Side-chain recognition between a minibinder and a head decoration protein

A binder that covers a mixed surface has to bury nonpolar groups without leaving the neighbouring charges short of water or partners. The head decoration protein from Desulfovibrionaceae poses this problem at a site where aliphatic and aromatic side chains lie along strands among arginines and glutamates, beside a loop of glycine, threonine and proline.

The target has this sequence: MSVHDAVMRTSHTVVSVTTGTGPHIEREYPKQAAAVIPMGAVVALDAGKAVIYDPAADPAQTVKGVATCNAAGTDPGISLCVLGRVRADLLTVSGGAAPDAATLVKLEERHIYAEESV

The starting design is a helical minibinder of 74 residues: SEHLLRQFKEVYQEVIRALEEAKDPEMLELTREYFQMALRQAENARSENERAERLRMYIEFLARHLSRIRAALN

Predicted complex (target, then binder):
Amino acid sequence: MSVHDAVMRTSHTVVSVTTGTGPHIEREYPKQAAAVIPMGAVVALDAGKAVIYDPAADPAQTVKGVATCNAAGTDPGISLCVLGRVRADLLTVSGGAAPDAATLVKLEERHIYAEESV
Amino acid sequence: SEHLLRQFKEVYQEVIRALEEAKDPEMLELTREYFQMALRQAENARSENERAERLRMYIEFLARHLSRIRAALN
């Protein structure tokens, strides 16, 4: 997290991927070395380690959750929302794109529901 | 309200039964944790209106949960 990120967080009214309309469940996972995962990224486990979900990956990746924090390349792990409601406008997949409908269905299959911002 | 709390507990039990049928122990664990957290949040509500609003949201969440599990079992 950069100094700019810290300043922006203190000046913003909402800096959370979860909607705050009820409980959500977070779990910590080891992160793939050197991977940079932004808050809101849809995350898969690759050999047990968190990577940003790539809907075009072969073999296919399994969605695990949504990153609740930024993880720098040097961070050993990341916290994911694995059940709950998340802000649809913050979600990204590999390459920074918004998730497509198929990806949203995969999240819903794990009971992670993307909602429009309040 | 006592009515909404009863509904919340009823839908929770239906989700648990469906997850047992689906043999999904990970989701059983997560759903039990959700339920306990939701109960604490409802108990900590500052007004009856706030508690009712929270309980309706929990019921809605678990109803979506149940619908998804039942569709997967079909």

The binder meets the target with its second and third helices. Each variant below is compared with the working design, meaning the best design up to that point. All structures are predicted, and all outcomes come from scoring their interfaces rather than from measurement.

The first variant changes binder Phe61 to Trp. In the third helix, the phenylalanine rests against target Leu83, Gly84, Arg85 and Tyr113. The variant is inferior by the score and is set aside. Tryptophan keeps Leu83 and Tyr113 and reaches target His111, but gives up Gly84 and Arg85. Nearby, binder Met57 comes against Arg85 and binder Arg64 is no longer close to it. The larger indole probably cannot lie where the phenyl ring does, over the space left by a glycine.

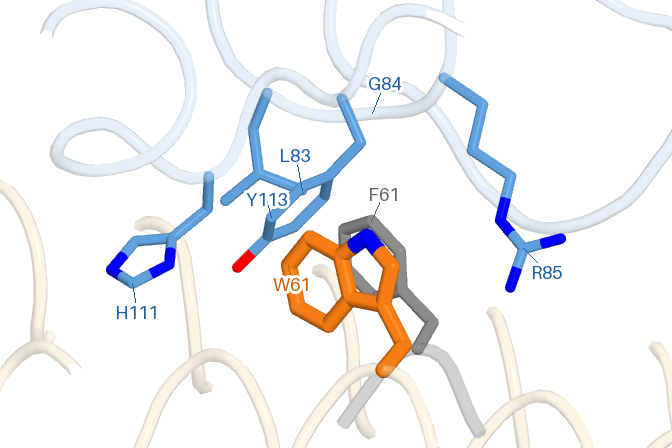
Binder Phe61 to Trp, with the old side chain in gray, the new one in orange, and target Leu83, Gly84, Arg85, His111 and Tyr113 in blue. Here and below, any dashes link polar atoms that lie close in one sampled model; only those that persist from model to model count as bonds in the text.

On the same helix, binder Met57 touches target Thr21 and has a backbone hydrogen bond to target Arg85. Changing Met57 to Glu is predicted to be helpful, and this variant becomes the working design. The glutamate hydrogen-bonds to Thr21 and to the backbone of target Thr21 and Gly22, and forms a salt bridge with Arg85. A long, nonpolar methionine may be ill suited to this polar spot, though the comparison cannot separate the effect of removing it from that of the new bonds.

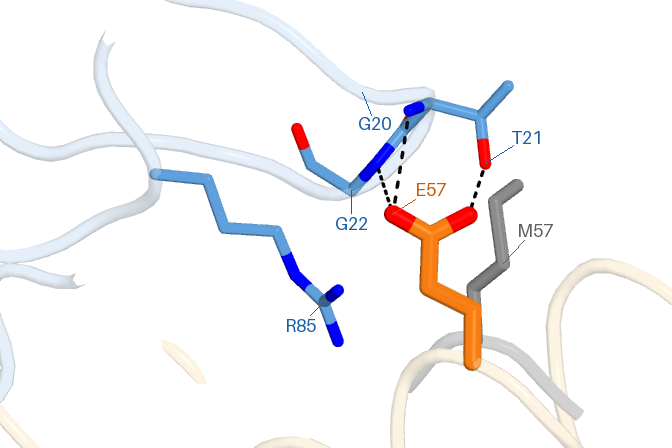
Binder Met57 to Glu, with target Gly20, Thr21, Gly22 and Arg85.

Further along the third helix, binder Arg68 to Ile replaces a residue that lies against target Glu108 and forms a salt bridge with it. The variant outperforms the working design in silico, so Ile68 is carried forward with Glu57. Isoleucine contacts target Glu108, His111 and Tyr113, while binder Arg64 takes up a salt bridge with Glu108. The likely advantage is that a compact nonpolar group covers the target's rings while a neighbour keeps the acid paired.

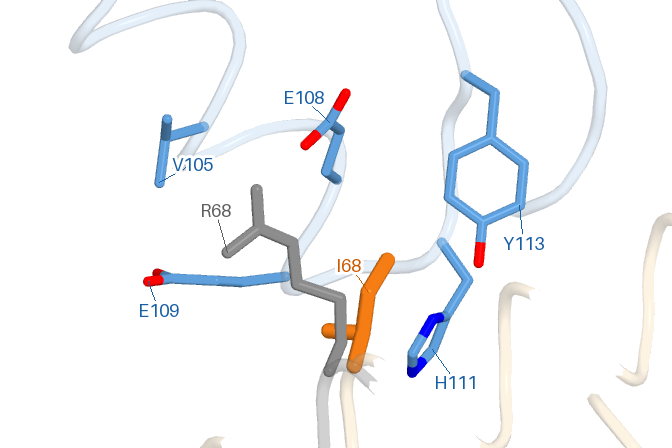
Binder Arg68 to Ile, near target Glu108, His111 and Tyr113.

Binder Glu57 to Val removes a side chain that now touches target Gly20 and Thr21, hydrogen-bonds to that loop and pairs with target Arg85. The score is essentially unchanged, and Glu57 stays. Valine touches only Thr21, and the binder also loses the contacts of Ala38 with target Pro23 and of Tyr58 with target Gly22. Since valine matches glutamate without its polar bonds, the earlier gain may owe more to the departure of methionine.

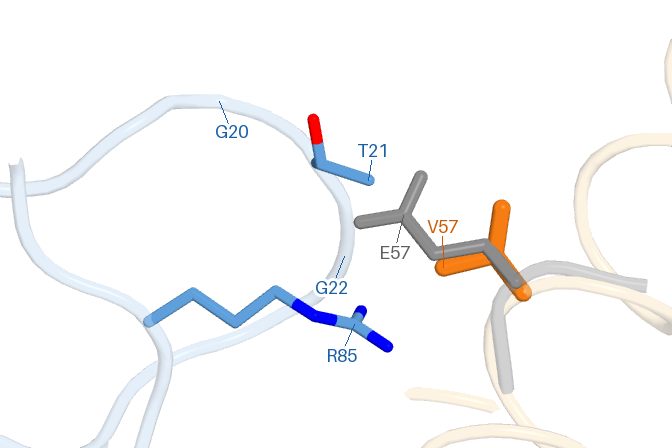
Binder Glu57 to Val, with target Gly20, Thr21, Gly22 and Arg85.

Another variant changes binder Glu57 to His, putting an imidazole where the carboxylate links the target loop and Arg85. This mutation is predicted to be harmless, but brings no gain and is not kept. Histidine shows only a backbone hydrogen bond to Arg85, which again suggests that the glutamate's network is worth little on balance. Polar groups must shed water to bond with each other, and that cost can cancel the benefit.

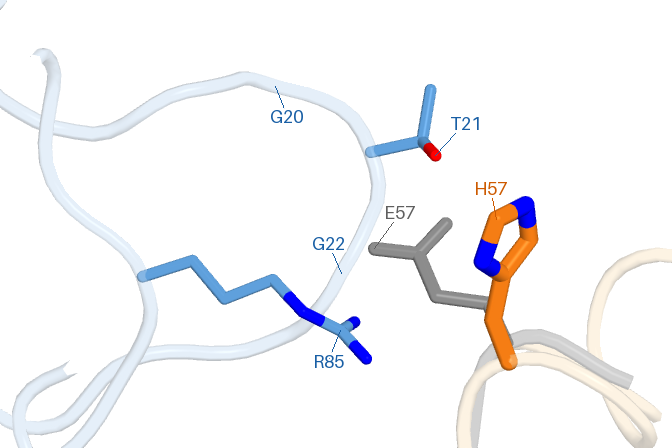
Binder Glu57 to His, beside target Gly20, Thr21, Gly22 and Arg85.

In the second helix, binder Glu33 leans on target Ile25 and forms a salt bridge with target Arg27. The charge reversal Glu33 to Arg performs about as well in silico as the working design, which stands. The arginine still touches Ile25 but brings a like charge close to Arg27. Water may screen the repulsion, or the flexible side chains may turn their charges apart.

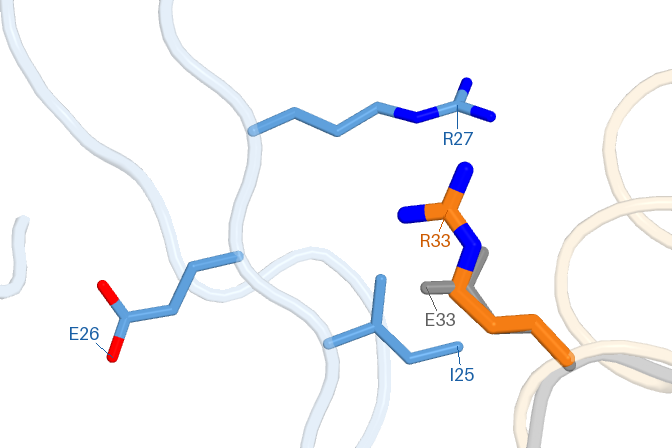
Binder Glu33 to Arg, with target Ile25, Glu26 and Arg27.

The adjacent mutation, binder Tyr34 to Val, replaces a ring that lies against target Pro23 and Leu83. This variant is expected to be a far weaker binder, and Tyr34 is retained. Valine touches the same target residues, and binder Phe61 now reaches Pro23. However, binder Ala38 and Gln41 lose Pro23, and binder Glu57 loses its hydrogen bond to the backbone of target Thr21. These scattered changes suggest that the tyrosine's bulk helps seat the target loop against both helices. Valine's branching next to the backbone, which helices tend to disfavor, may add to the cost.

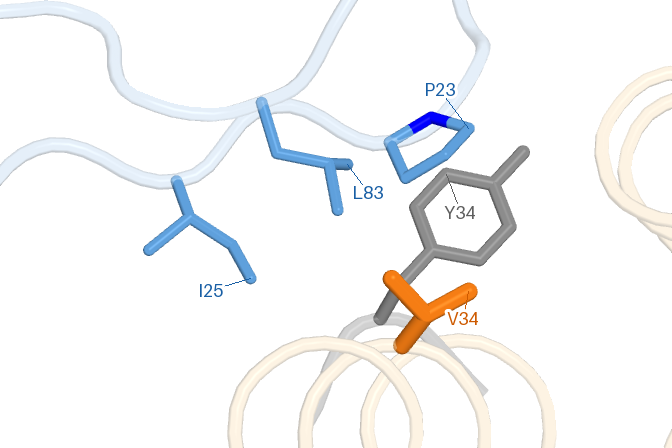
Binder Tyr34 to Val, with target Pro23, Ile25 and Leu83.

Binder Gln41, later in the second helix, touches target Pro23. Changing Gln41 to Phe gives a variant that is level by the score and is not adopted. The ring contacts target Gly22 as well as Pro23, while binder Leu30 loses touch with target Ile25. The extra coverage of the loop may be too shallow to matter, or may be offset by that loss.

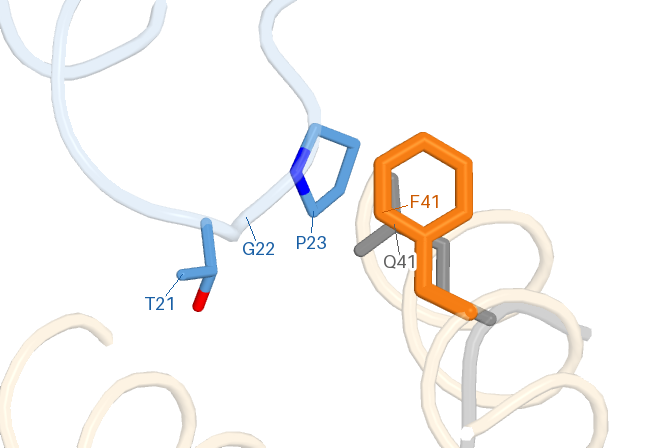
Binder Gln41 to Phe, beside target Thr21, Gly22 and Pro23.

Binder Gln41 to Lys replaces the same amide beside target Pro23 with a positive charge. Predicted binding stays much the same, and the glutamine remains. Lysine also spans target Gly22 and Pro23, and binder His65 gains a hydrogen bond to target Tyr113. With an amide, a ring and an amine all comparable, this position seems to ask for little specific chemistry.

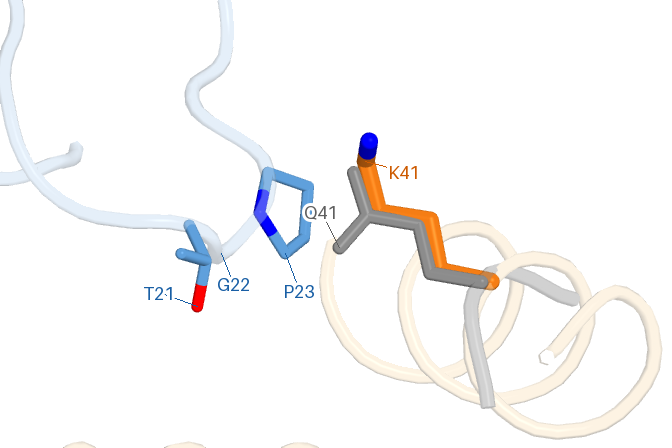
Binder Gln41 to Lys, with target Thr21, Gly22 and Pro23.

Near the start of the second helix, binder Met27 to Tyr alters a residue in contact with target Arg110 and His111. The mutation is predicted to be neutral and is left out. Tyrosine keeps those partners, reaches target Leu83 and hydrogen-bonds to the backbone of Arg110. The contacts do not explain why these additions bring no benefit.

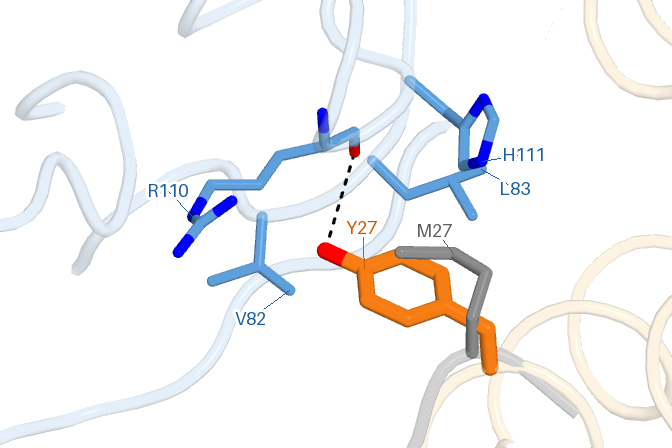
Binder Met27 to Tyr, with target Val82, Leu83, Arg110 and His111.

Binder Glu60, in the third helix, only grazes target Arg85. With Glu60 changed to Tyr, the variant is neither superior nor inferior by the score, so the working design is unchanged. The tyrosine finds no lasting partner on the target, and the position is probably too peripheral for a ring to bury useful surface.

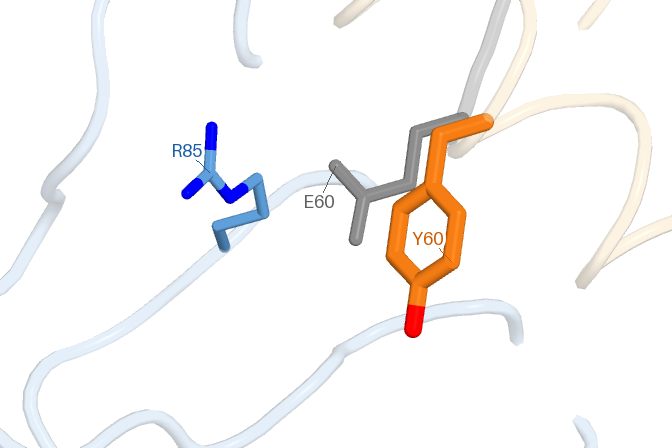
Binder Glu60 to Tyr, with target Arg85.

Binder Phe61 to Val puts a small, branched side chain in place of the ring over target Leu83, Gly84, Arg85 and Tyr113. The variant underperforms in silico, and Phe61 stays. Valine makes no consistent contact with the target. Backbone hydrogen bonds are also lost between binder Glu57 and target Thr21, and between binder His65 and target Tyr113. Taken with the tryptophan result, this suggests a requirement for size and shape, with valine too short and tryptophan too broad.

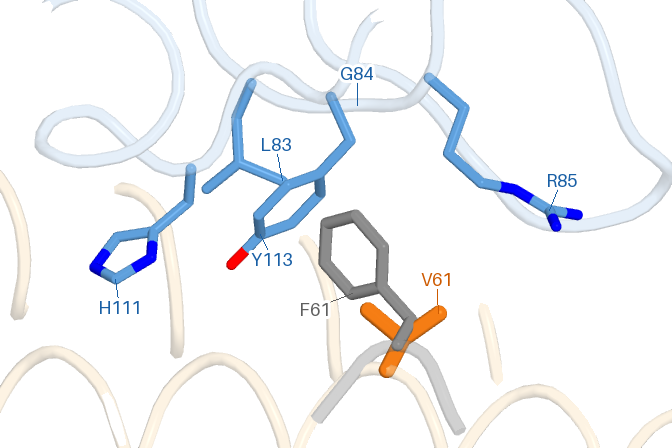
Binder Phe61 to Val, with target Leu83, Gly84, Arg85, His111 and Tyr113.

Binder Glu33 to Asp shortens the acid that touches target Ile25 and pairs with target Arg27. The variant is expected to bind about as well as the working design and is not taken forward. Aspartate preserves the salt bridge, but neither it nor binder Leu30 touches Ile25. As both shortening and charge reversal are tolerated, position 33 appears to contribute little.

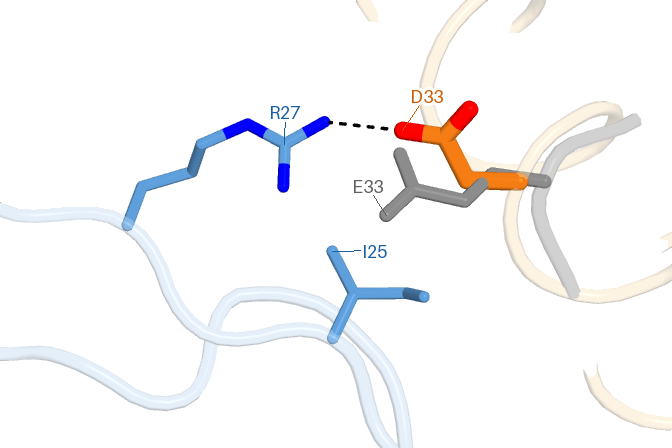
Binder Glu33 to Asp, beside target Ile25 and Arg27.

In the third helix, binder His65 sits against target His111 and has a backbone hydrogen bond to target Tyr113. Changing His65 to Met is superior by the score, and Met65 joins Glu57 and Ile68 in the working design. Methionine makes the same contacts, so they do not account for the gain. Its flexible chain may fit His111 more closely, or cost less to remove from water than an imidazole.

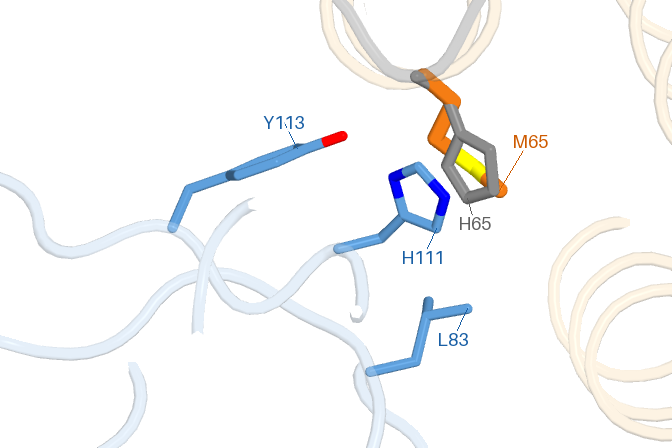
Binder His65 to Met, with target Leu83, His111 and Tyr113.

On this background, binder Glu57 to Arg reverses the charge that bonds to target Thr21 and Gly22 and pairs with target Arg85. The two designs perform alike in silico, and glutamate is kept. Arginine hydrogen-bonds to Thr21, lies against Arg85 despite their like charges, and has a backbone hydrogen bond to it. It also takes over the salt bridge to target Glu115 from binder Arg64, while binder Glu60 pairs with Arg85. This exchange of partners may cushion the reversal.

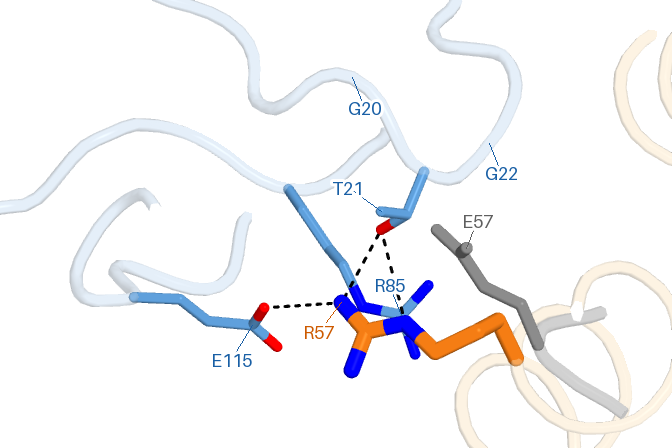
Binder Glu57 to Arg, near target Thr21, Gly22, Arg85 and Glu115.

Binder Glu57 to Gln keeps the approximate shape of the side chain between the target loop and Arg85 but removes its charge. Little changes in the score, and the working design stands. Glutamine shows only a backbone hydrogen bond to Arg85, which again pairs with binder Glu60, and binder Met27 gains contact with target Leu83. Valine, histidine, arginine and glutamine each match glutamate, so neither negative charge nor bonding to the loop seems necessary here.

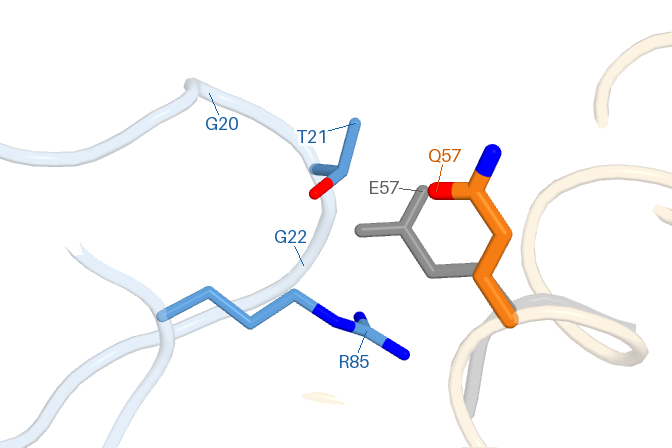
Binder Glu57 to Gln, with target Gly20, Thr21, Gly22 and Arg85.

In the first helix, binder Phe8 to Leu alters a residue with no persistent target contact. The mutation is predicted to be harmless and is not retained. Leucine likewise stays clear of the target, although binder Leu30 loses contact with target Leu83. Any adjustment within the binder is presumably too small to affect the outcome.

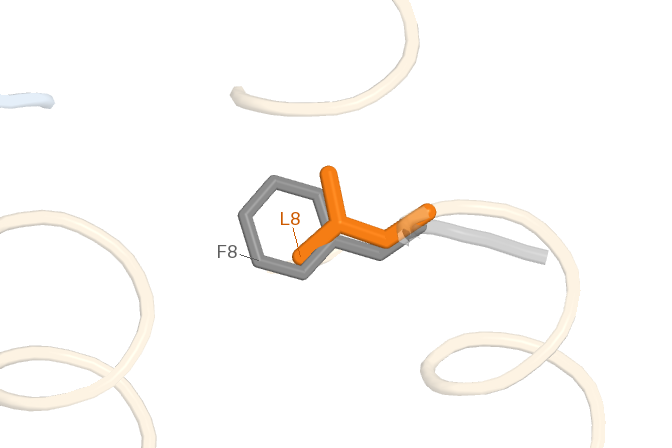
Binder Phe8 to Leu, with no target residue near enough to be drawn.

Binder Ser47 lies in a loop and has no regular partner on the target. Changing Ser47 to Asp leaves expected binding about the same, and serine is kept. Aspartate does not engage the target either, so its charge is probably too remote to matter.

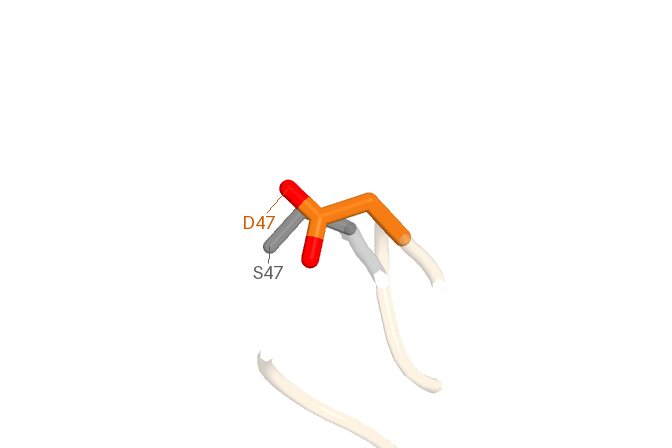
Binder Ser47 to Asp, with no target residue close enough to appear.

The best design overall combines Met57 to Glu, Arg68 to Ile and His65 to Met. It is far superior to the starting design by the score, and its interface is predicted with confidence.

Its sequence is: SEHLLRQFKEVYQEVIRALEEAKDPEMLELTREYFQMALRQAENARSENERAERLREYIEFLARMLSIIRAALN

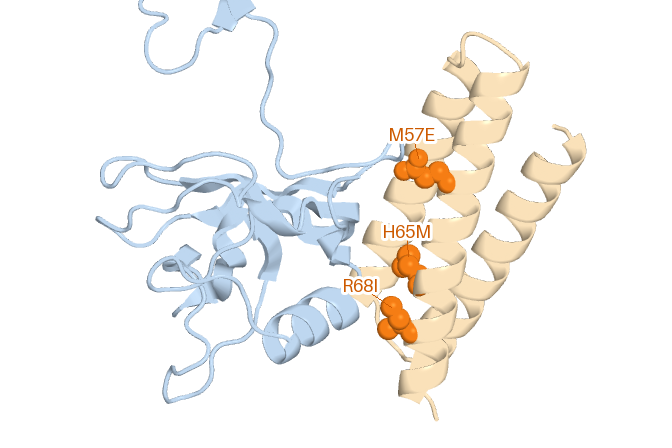
The final complex, with the target in pale blue, the binder in pale orange, and the changed side chains Glu57, Met65 and Ile68 as orange spheres.

The predictions favor a binder built around fitted aromatic side chains, with Tyr34 against target Pro23 and Leu83, and Phe61 over target Leu83, Gly84, Arg85 and Tyr113. Beside these, they favor nonpolar side chains facing target His111 and Tyr113, namely methionine over histidine at binder position 65 and isoleucine over arginine at 68. Salt bridges from binder Glu26, Glu29 and Arg64 accompany this core in the model, but no variant tests their worth directly.

Binder position 57 accepts acidic, basic, neutral polar and small branched residues, with only methionine faring worse among those tried. Positions 27, 33, 41 and 60 tolerate the substitutions made there, and new rings at 27, 41 or 60 bring no predicted gain. The changes to avoid, according to the predictions, are a broader ring or a small branched residue in place of Phe61 and, most of all, a small branched residue in place of Tyr34.